Designing a minibinder against a bacterial DUF1311 protein

The target is a bacterial protein containing a DUF1311 domain. Its binding site is mostly helical, with nonpolar and aromatic side chains set among charged ones.

Target sequence: MLFVLPGQGVGEEKGEKHPIDVWVDKCFDQAPQEYSLTQDLAILKCLAQAYEMWDKELNKVYKKLMQQLNRTEKKLLKDSQRKWLVYRDAEFKFIDTWQDLPGFDAAFLRYTRKIEIIRSRVSQLELYLRKDTEE

Starting sequence of the 88-residue minibinder: MSRENMNPSEKNRDYIFRQAGKVIVDPFEKNPGDPEARQEAIKGLRFLLEEAKKFSPELAKIIEELIEEMEKPDPDEEKIKELKKKLE

Computed backbone of the complex, before any changes:
């Protein structure tokens, strides 16, 4: 139920973006539009903020899900999340060393890849949420 | 606050922003006599400084020292190299 959106085609963009993705698009639009050091730094600032927003979103979804689970389910999800955090840290270390890109492209790649790891976990946990109330 | 006191999100930002600092300084190191390269580096470091103050006093201090040295009439290239190495 987490991804029930009207008019969605198979394998295509749904037409609605997560509010964080909408915020990021606007942040990029407000950056200088010419190639420059100032543009690069503005984009880096946007990505750093997006990372924090997704990290907070993960914690929010995890806490909401834990409120819905019984005792056994809580123990299993807690163990799963702990192991996911170990995986995340190992993957972040690999990302930090993968590909020797010039200039700011390395920073952009690393933030983008790390954001996607967190976003993917948010999506996974959202699949477990019940749609009983929206508070 | 030292690196050891940062949470995981702050540590990740500190690492990436240190790499950004090195990228900003690289063109100045390659052409230290070029006043435009120096001024562009100082501009970028000032932007980075304002962000670093939010999460890493250690990184902010390194950036402040880089800016201070680059603003001298005759910047010490070896000191800048040492400061850049602290970004690693």
């Amino acid at each position: 139920m987490l991804f029930v959106l009207p008019g969605q085609g198979v394998g295509e963009e749904k037409g609605e973006k997560h509010p964080i993705d909408v915020w990021v698009d606007k942040c990029f639009d407000q950056a200088p539009q010419e190639y420059s050091l100032t543009q690069d730094l503005a984009i880096l600032k946007c990505l750093a903020q997006a990372y924090e927003m997704w990290d907070k979103e993960l914690n929010k979804v995890y806490k909401k899900l834990m409120q819905q689970l019984n005792r056994t389910e809580k123990k299993l999800l807690k163990d799963s999340q702990r192991k996911w955090l170990v995986y995340r840290d190992a993957e972040f270390k690999f990302i930090d060393t993968w590909q020797d890109l010039p200039g700011f492209d390395a920073a952009f790649l690393r933030y983008t890849r790390k954001i996607e790891i967190i976003r993917s976990r948010v999506s996974q946990l959202e699949l477990y949420l019940r749609k009983d109330t929206e508070e | 606050m030292s690196r050891e006191n940062m949470n995981p999100s702050e540590k990740n930002r500190d690492y990436i922003f240190r790499q950004a600092g090195k990228v900003i300084v690289d063109p100045f190191e390659k052409n230290p006599g070029d006043p435009e390269a120096r001024q562009e580096a100082i501009k970028g470091l000032r932007f980075l400084l304002e962000e670093a103050k939010k999460f890493s006093p250690e990184l902010a201090k390194i950036i402040e020292e880089l800016i201070e040295e680059m603003e001298k009439p005759d910047p010490d290239e070896e000191k800048i190299k040492e400061l850049k190495k602290k970004l690693e």

All structures and binding outcomes here are computed predictions, with no experimental measurement behind them.

At the start, the binder's first helix lays Ile16, Phe17, Ala20, Val23 and Ile24 across a target surface that includes Leu41, Leu44, Phe104 and Tyr111. Its second helix sets Glu40 against target Leu37 and Phe47 against target Leu41, while its Glu51 forms a salt bridge with target Lys45. Each variant is made from, and compared with, the best design so far, called the reference. All changes are in the binder.

What happens on changing arginine 13 to methionine and isoleucine 24 to methionine in the first helix, with leucine 48 to tyrosine in the second?

Result: The variant comes out far behind in the prediction. In the reference, Arg13 forms a salt bridge with target Glu52, Ile24 rests on target Leu41 and Phe104, and Leu48 grazes target Leu41. The variant has no reliable bound structure, and the three effects cannot be separated.

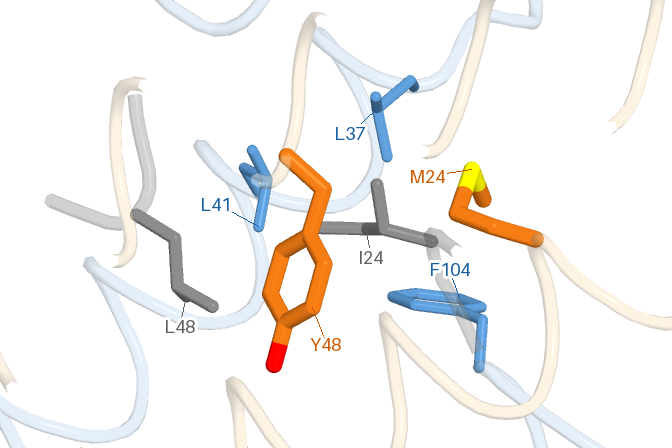
Isoleucine 24 to methionine and leucine 48 to tyrosine near target Leu37, Leu41 and Phe104, with old side chains gray, new ones orange and target residues blue. Only one of the repeated predictions is pictured each time, with dashes for its possible hydrogen bonds; the text goes by what most predictions agree on, which may be fewer bonds.

How does serine 9 to arginine, in the first helix, fare alone?

Result: It falls far behind in the prediction. Ser9 lies against target Tyr51, whereas the arginine variant cannot be placed with confidence. Despite the target's acidic residues nearby, a long, charged side chain may be too large here.

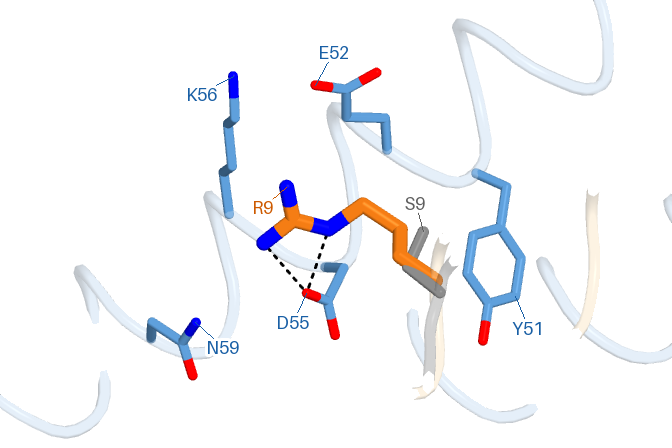
Serine 9 to arginine near target Tyr51, Glu52 and Asp55.

What follows from tyrosine 15 to methionine in the first helix, with lysine 43 to serine and glycine 44 to aspartate in the second?

Result: The prediction puts this variant far behind, with its binding position uncertain. It gives up the hydrogen bond from Tyr15 to the backbone of target Asp96. Lys43 only brushes target Thr38, as Gly44 does target Leu37 and Leu41. A charge beside those leucines could be costly, though that change is not isolated.

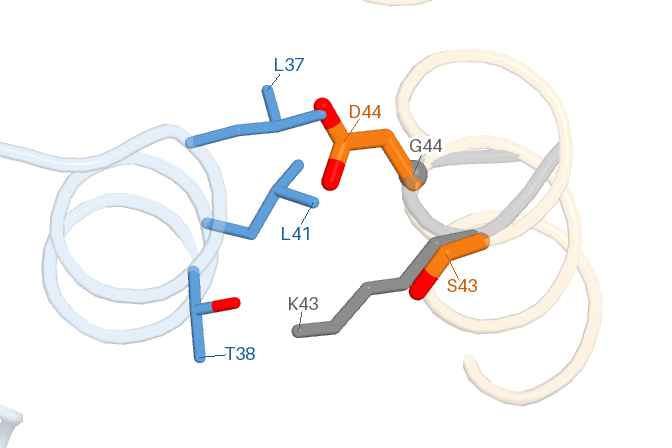
Glycine 44 to aspartate and lysine 43 to serine, overlaid on the reference pose near target Leu37, Thr38 and Leu41.

What about tyrosine 15 to glutamate, isoleucine 16 to tyrosine and phenylalanine 47 to valine?

Result: Together they come out far behind in the prediction, and no dependable complex emerges. Glutamate may repel target Asp96, tyrosine may crowd the place Ile16 occupies on target Ala107 and Tyr111, and valine may fall short of target Leu41. Any of these could contribute.

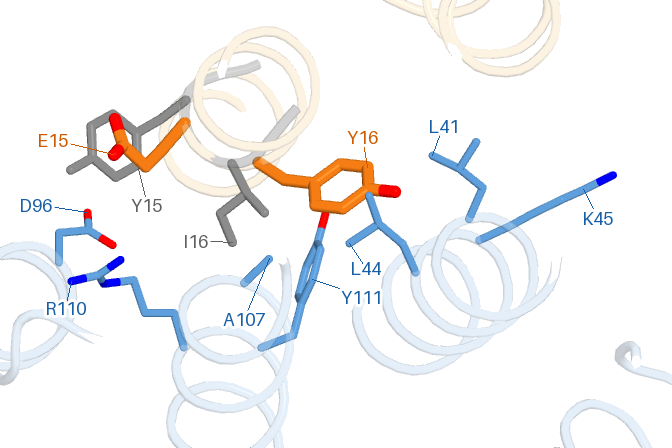
Isoleucine 16 to tyrosine and tyrosine 15 to glutamate, overlaid on the reference pose near target Asp96, Ala107 and Tyr111.

What does glycine 44 to isoleucine do by itself?

Result: This change leaves the design far behind in the prediction, without a trustworthy placement. Even with no side chain, Gly44 lightly touches target Leu37 and Leu41, so there is probably too little room for a bulky, branched residue.

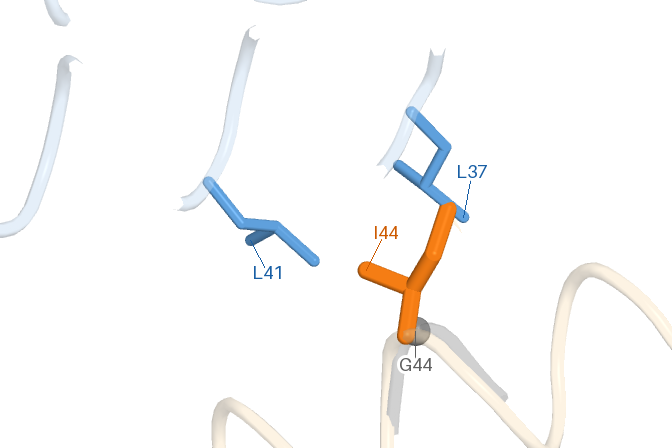
Glycine 44 to isoleucine, overlaid on the reference pose beside target Leu37 and Leu41.

How do serine 9 to valine, arginine 13 to lysine and glycine 44 to alanine fare together?

Result: The variant comes out ahead in the prediction and replaces the starting design as the reference. Val9 keeps the contact with target Tyr51 and also reaches Glu52 and Asp55. Lys13 stays on target Ala48 but lacks arginine's salt bridge, and Ala44 settles against target Leu37. Small nonpolar additions plausibly fill gaps without crowding, although no single change can take the credit.

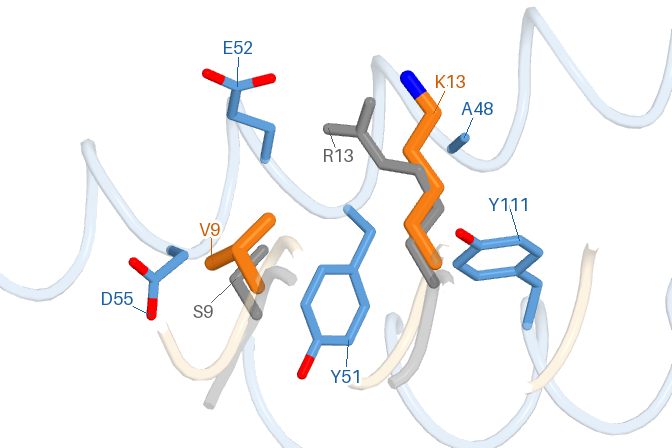
Serine 9 to valine and arginine 13 to lysine beside target Ala48, Tyr51, Glu52 and Asp55.

What is the effect of tyrosine 15 to lysine?

Result: Lysine moves the design ahead in the prediction and is carried forward. Where Tyr15 simply leans on target Asp96, Lys15 makes a salt bridge with it, and binder Gln19 gains a hydrogen bond to target Arg110. A positive charge seems to suit this acidic neighbor better than an aromatic ring does.

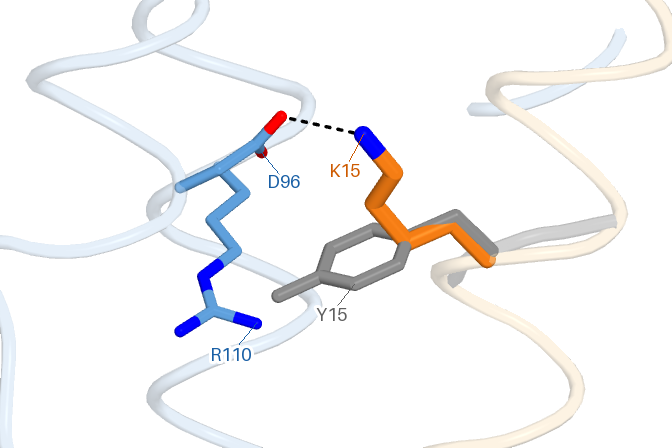
Tyrosine 15 to lysine near target Asp96 and Arg110.

How does the design respond to phenylalanine 47 to tryptophan?

Result: It drops far behind in the prediction. Trp47 keeps the contact with target Leu41 and adds target Lys45, while binder Ile16 loses its contact with target Leu44. The larger ring may shift how the binder sits, but the contacts do not explain so large a loss.

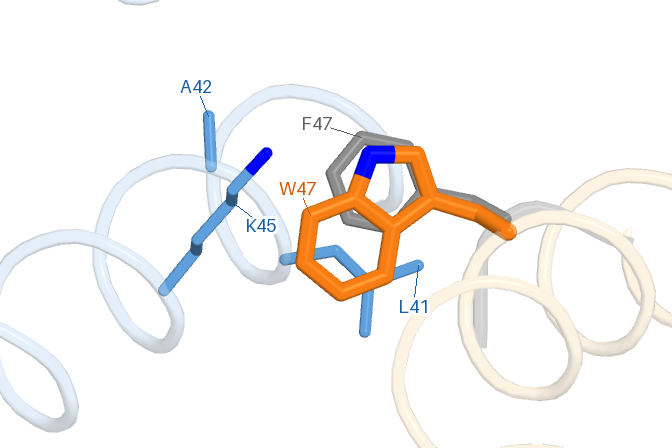
Phenylalanine 47 to tryptophan beside target Leu41, Ala42 and Lys45.

What comes of isoleucine 16 to glutamate and proline 27 to phenylalanine, both in the first helix?

Result: This pair comes out ahead in the prediction, giving a new reference. Glu16 stays against target Tyr111 and trades contacts with target Leu44 and Ala107 for a salt bridge to Arg110, though it lies near the like charge of target Asp96. Pro27 has no steady partner, whereas Phe27 reaches target Leu37.

Elsewhere, binder Asn12 gains a hydrogen bond to target Tyr111, and binder Glu40 meets target Leu37 and hydrogen bonds to its backbone. Binder Gln19 loses its hydrogen bond, and Ile24 leaves target Phe104. Replacing proline may also steady the helix, but either change could account for the gain.

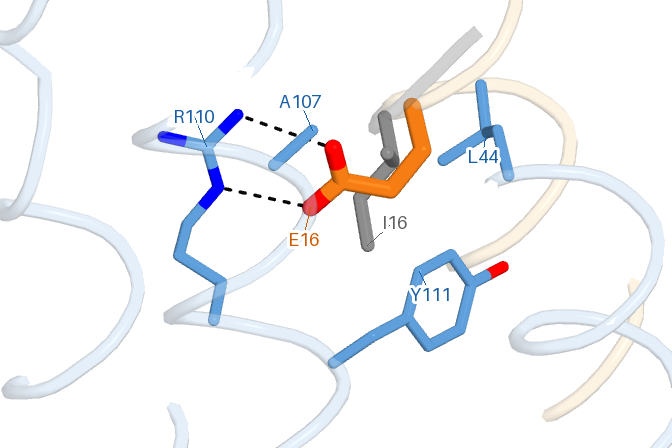
Isoleucine 16 to glutamate among target Leu44, Ala107, Arg110 and Tyr111.

Where do lysine 15 to asparagine and glutamate 40 to serine leave the design?

Result: It comes out about level in the prediction, so the reference stays. Asn15 loses the salt bridge to target Asp96 but also removes a positive charge near target Lys114. Ser40 hardly reaches target Leu37, while binder Glu16 picks up target Ala107. Gains and losses may cancel, and neither the salt bridge nor Glu40's hydrogen bond appears essential here.

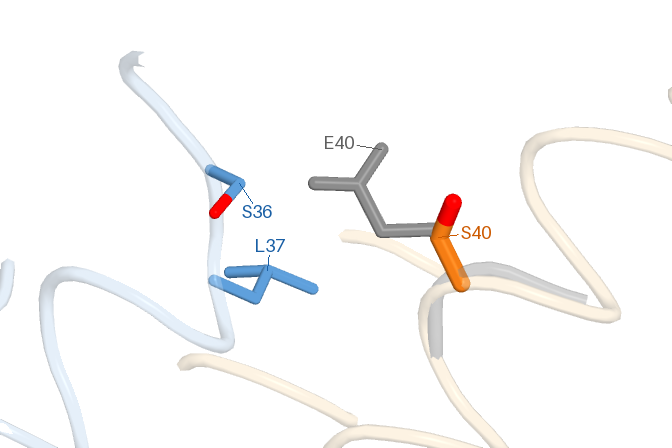
Glutamate 40 to serine near target Ser36 and Leu37.

What happens with asparagine 12 to valine in the first helix, plus glutamate 40 to valine and alanine 44 to threonine?

Result: The variant comes out behind in the prediction. Val12 touches target Tyr51, Phe92 and Tyr111 but cannot make asparagine's hydrogen bonds to target Tyr111 and Lys114. Val40 only skims target Leu37. Thr44 adds contact with target Leu41 and a hydrogen bond to target Thr38, yet binder Ile24 loses target Leu41, and binder Phe47 loses target Ala42 and Lys45. The new contacts may displace more useful ones.

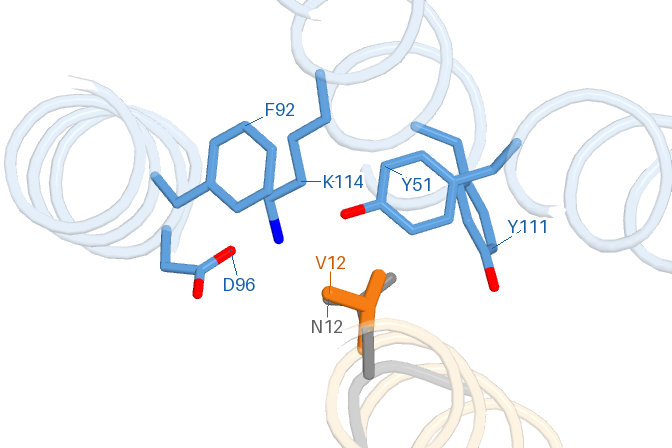
Asparagine 12 to valine among target Tyr51, Phe92, Tyr111 and Lys114.

How does glutamate 40 to tryptophan compare with the reference?

Result: The prediction places it far behind. Glu40 lies against target Leu37 and bonds to its backbone, while the tryptophan variant finds no convincing bound arrangement. Since serine is tolerated in an earlier variant, bulk is a likelier cause than the missing hydrogen bond.

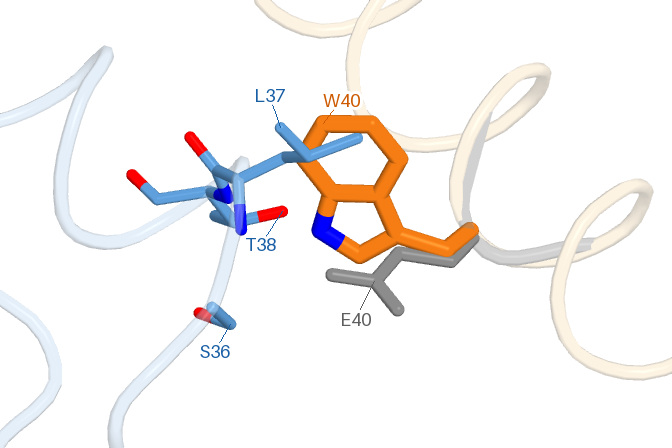
Glutamate 40 to tryptophan, overlaid on the reference pose near target Ser36, Leu37 and Thr38.

What do valine 23 to alanine, phenylalanine 27 to asparagine and glutamate 40 to leucine do together?

Result: They put the design behind in the prediction. Val23 covers target Gly103 and Phe104, whereas Ala23 scarcely meets the latter. Asn27 loses target Leu37, and Leu40 touches that leucine without a hydrogen bond. Binder Asn12 also loses its bond to target Tyr111. Thinner nonpolar packing may outweigh the contacts gained by binder Glu16 and Gln19.

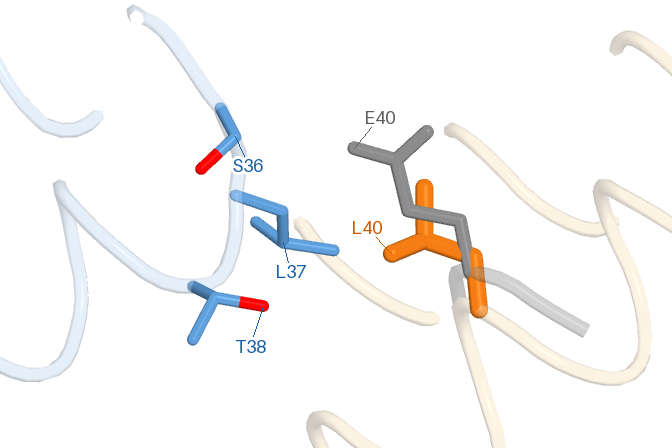
Glutamate 40 to leucine near target Ser36, Leu37 and Thr38.

What is the outcome of glutamine 19 to glutamate and phenylalanine 27 to tyrosine, both in the first helix?

Result: Variant and reference are roughly even in the prediction, and neither change is kept. Glu19, like glutamine, makes only glancing contact with target Arg110. Tyr27 rests on target Leu37 as phenylalanine does, suggesting that either ring serves.

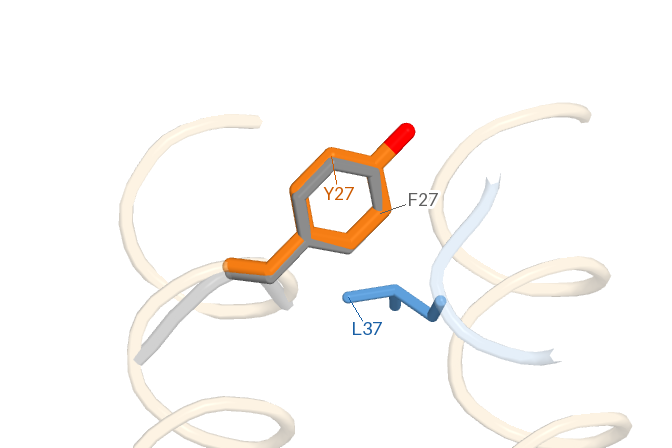
Phenylalanine 27 to tyrosine beside target Leu37.

What does phenylalanine 17 to tyrosine do?

Result: It comes out about level in the prediction, and the reference is retained. Tyr17 keeps target Leu44 but loses Ala48, while binder Glu16 gains target Ala107. The added hydroxyl seems tolerated but finds no hydrogen-bond partner on the target.

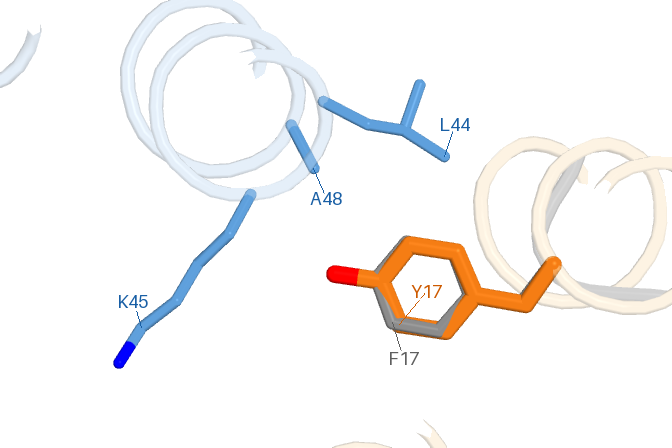
Phenylalanine 17 to tyrosine near target Leu44, Lys45 and Ala48.

How do valine 9 to histidine and isoleucine 24 to tryptophan fare?

Result: The pair lands far behind in the prediction, with no well-defined position on the target. Val9 fits against target Tyr51, Glu52 and Asp55, and Ile24 against target Leu37 and Leu41. Rings may overfill either place, although the two effects are not separated.

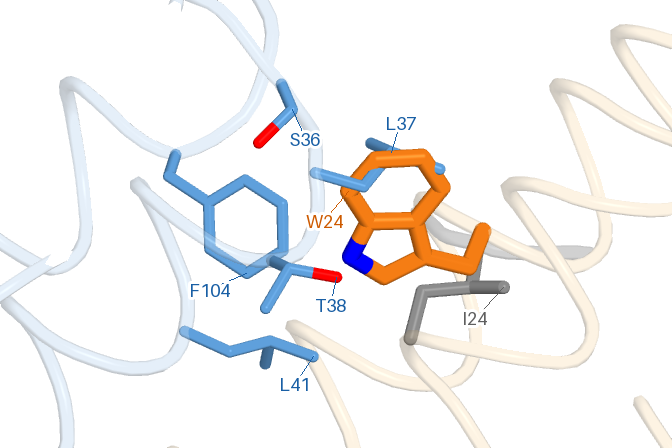
Isoleucine 24 to tryptophan, overlaid on the reference pose near target Leu37, Leu41 and Phe104.

The best design overall carries serine 9 to valine, arginine 13 to lysine, tyrosine 15 to lysine, isoleucine 16 to glutamate, proline 27 to phenylalanine and glycine 44 to alanine. It comes out far ahead of the start in the prediction, with a confidently modelled interface.

Final sequence: MSRENMNPVEKNKDKEFRQAGKVIVDFFEKNPGDPEARQEAIKALRFLLEEAKKFSPELAKIIEELIEEMEKPDPDEEKIKELKKKLE

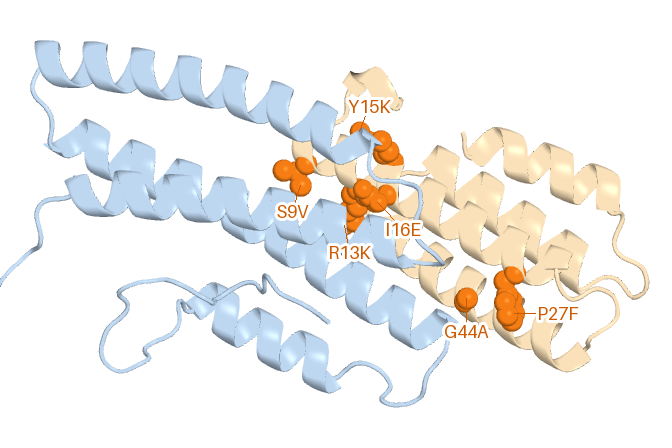
The whole final complex, with the target pale blue, the binder pale orange and side chains that differ from the start as orange spheres.

The predictions favor a binder with a nonpolar center. Binder Phe17 covers target Leu44 and Ala48, binder Ala20 and Val23 meet target Phe104, and binder Ile24, Phe27, Ala44 and Phe47 gather around target Leu37 and Leu41. Phenylalanine or tyrosine serves at binder positions 17 and 27. Compact residues appear to suit positions 9 and 44, although valine and alanine there are introduced only as part of one combined variant.

Around this center, the favored design offers polar partners: Asn12 for target Tyr111 and Lys114, Lys15 for target Asp96, Glu16 for target Arg110, and Glu51 for target Lys45. Only Lys15 has its predicted benefit isolated, and even it appears replaceable in a later variant.

The clearest thing to avoid is excess bulk. Arginine at binder position 9, isoleucine at 44, and tryptophan at 40 or 47 each suffice to put a design far behind in the prediction.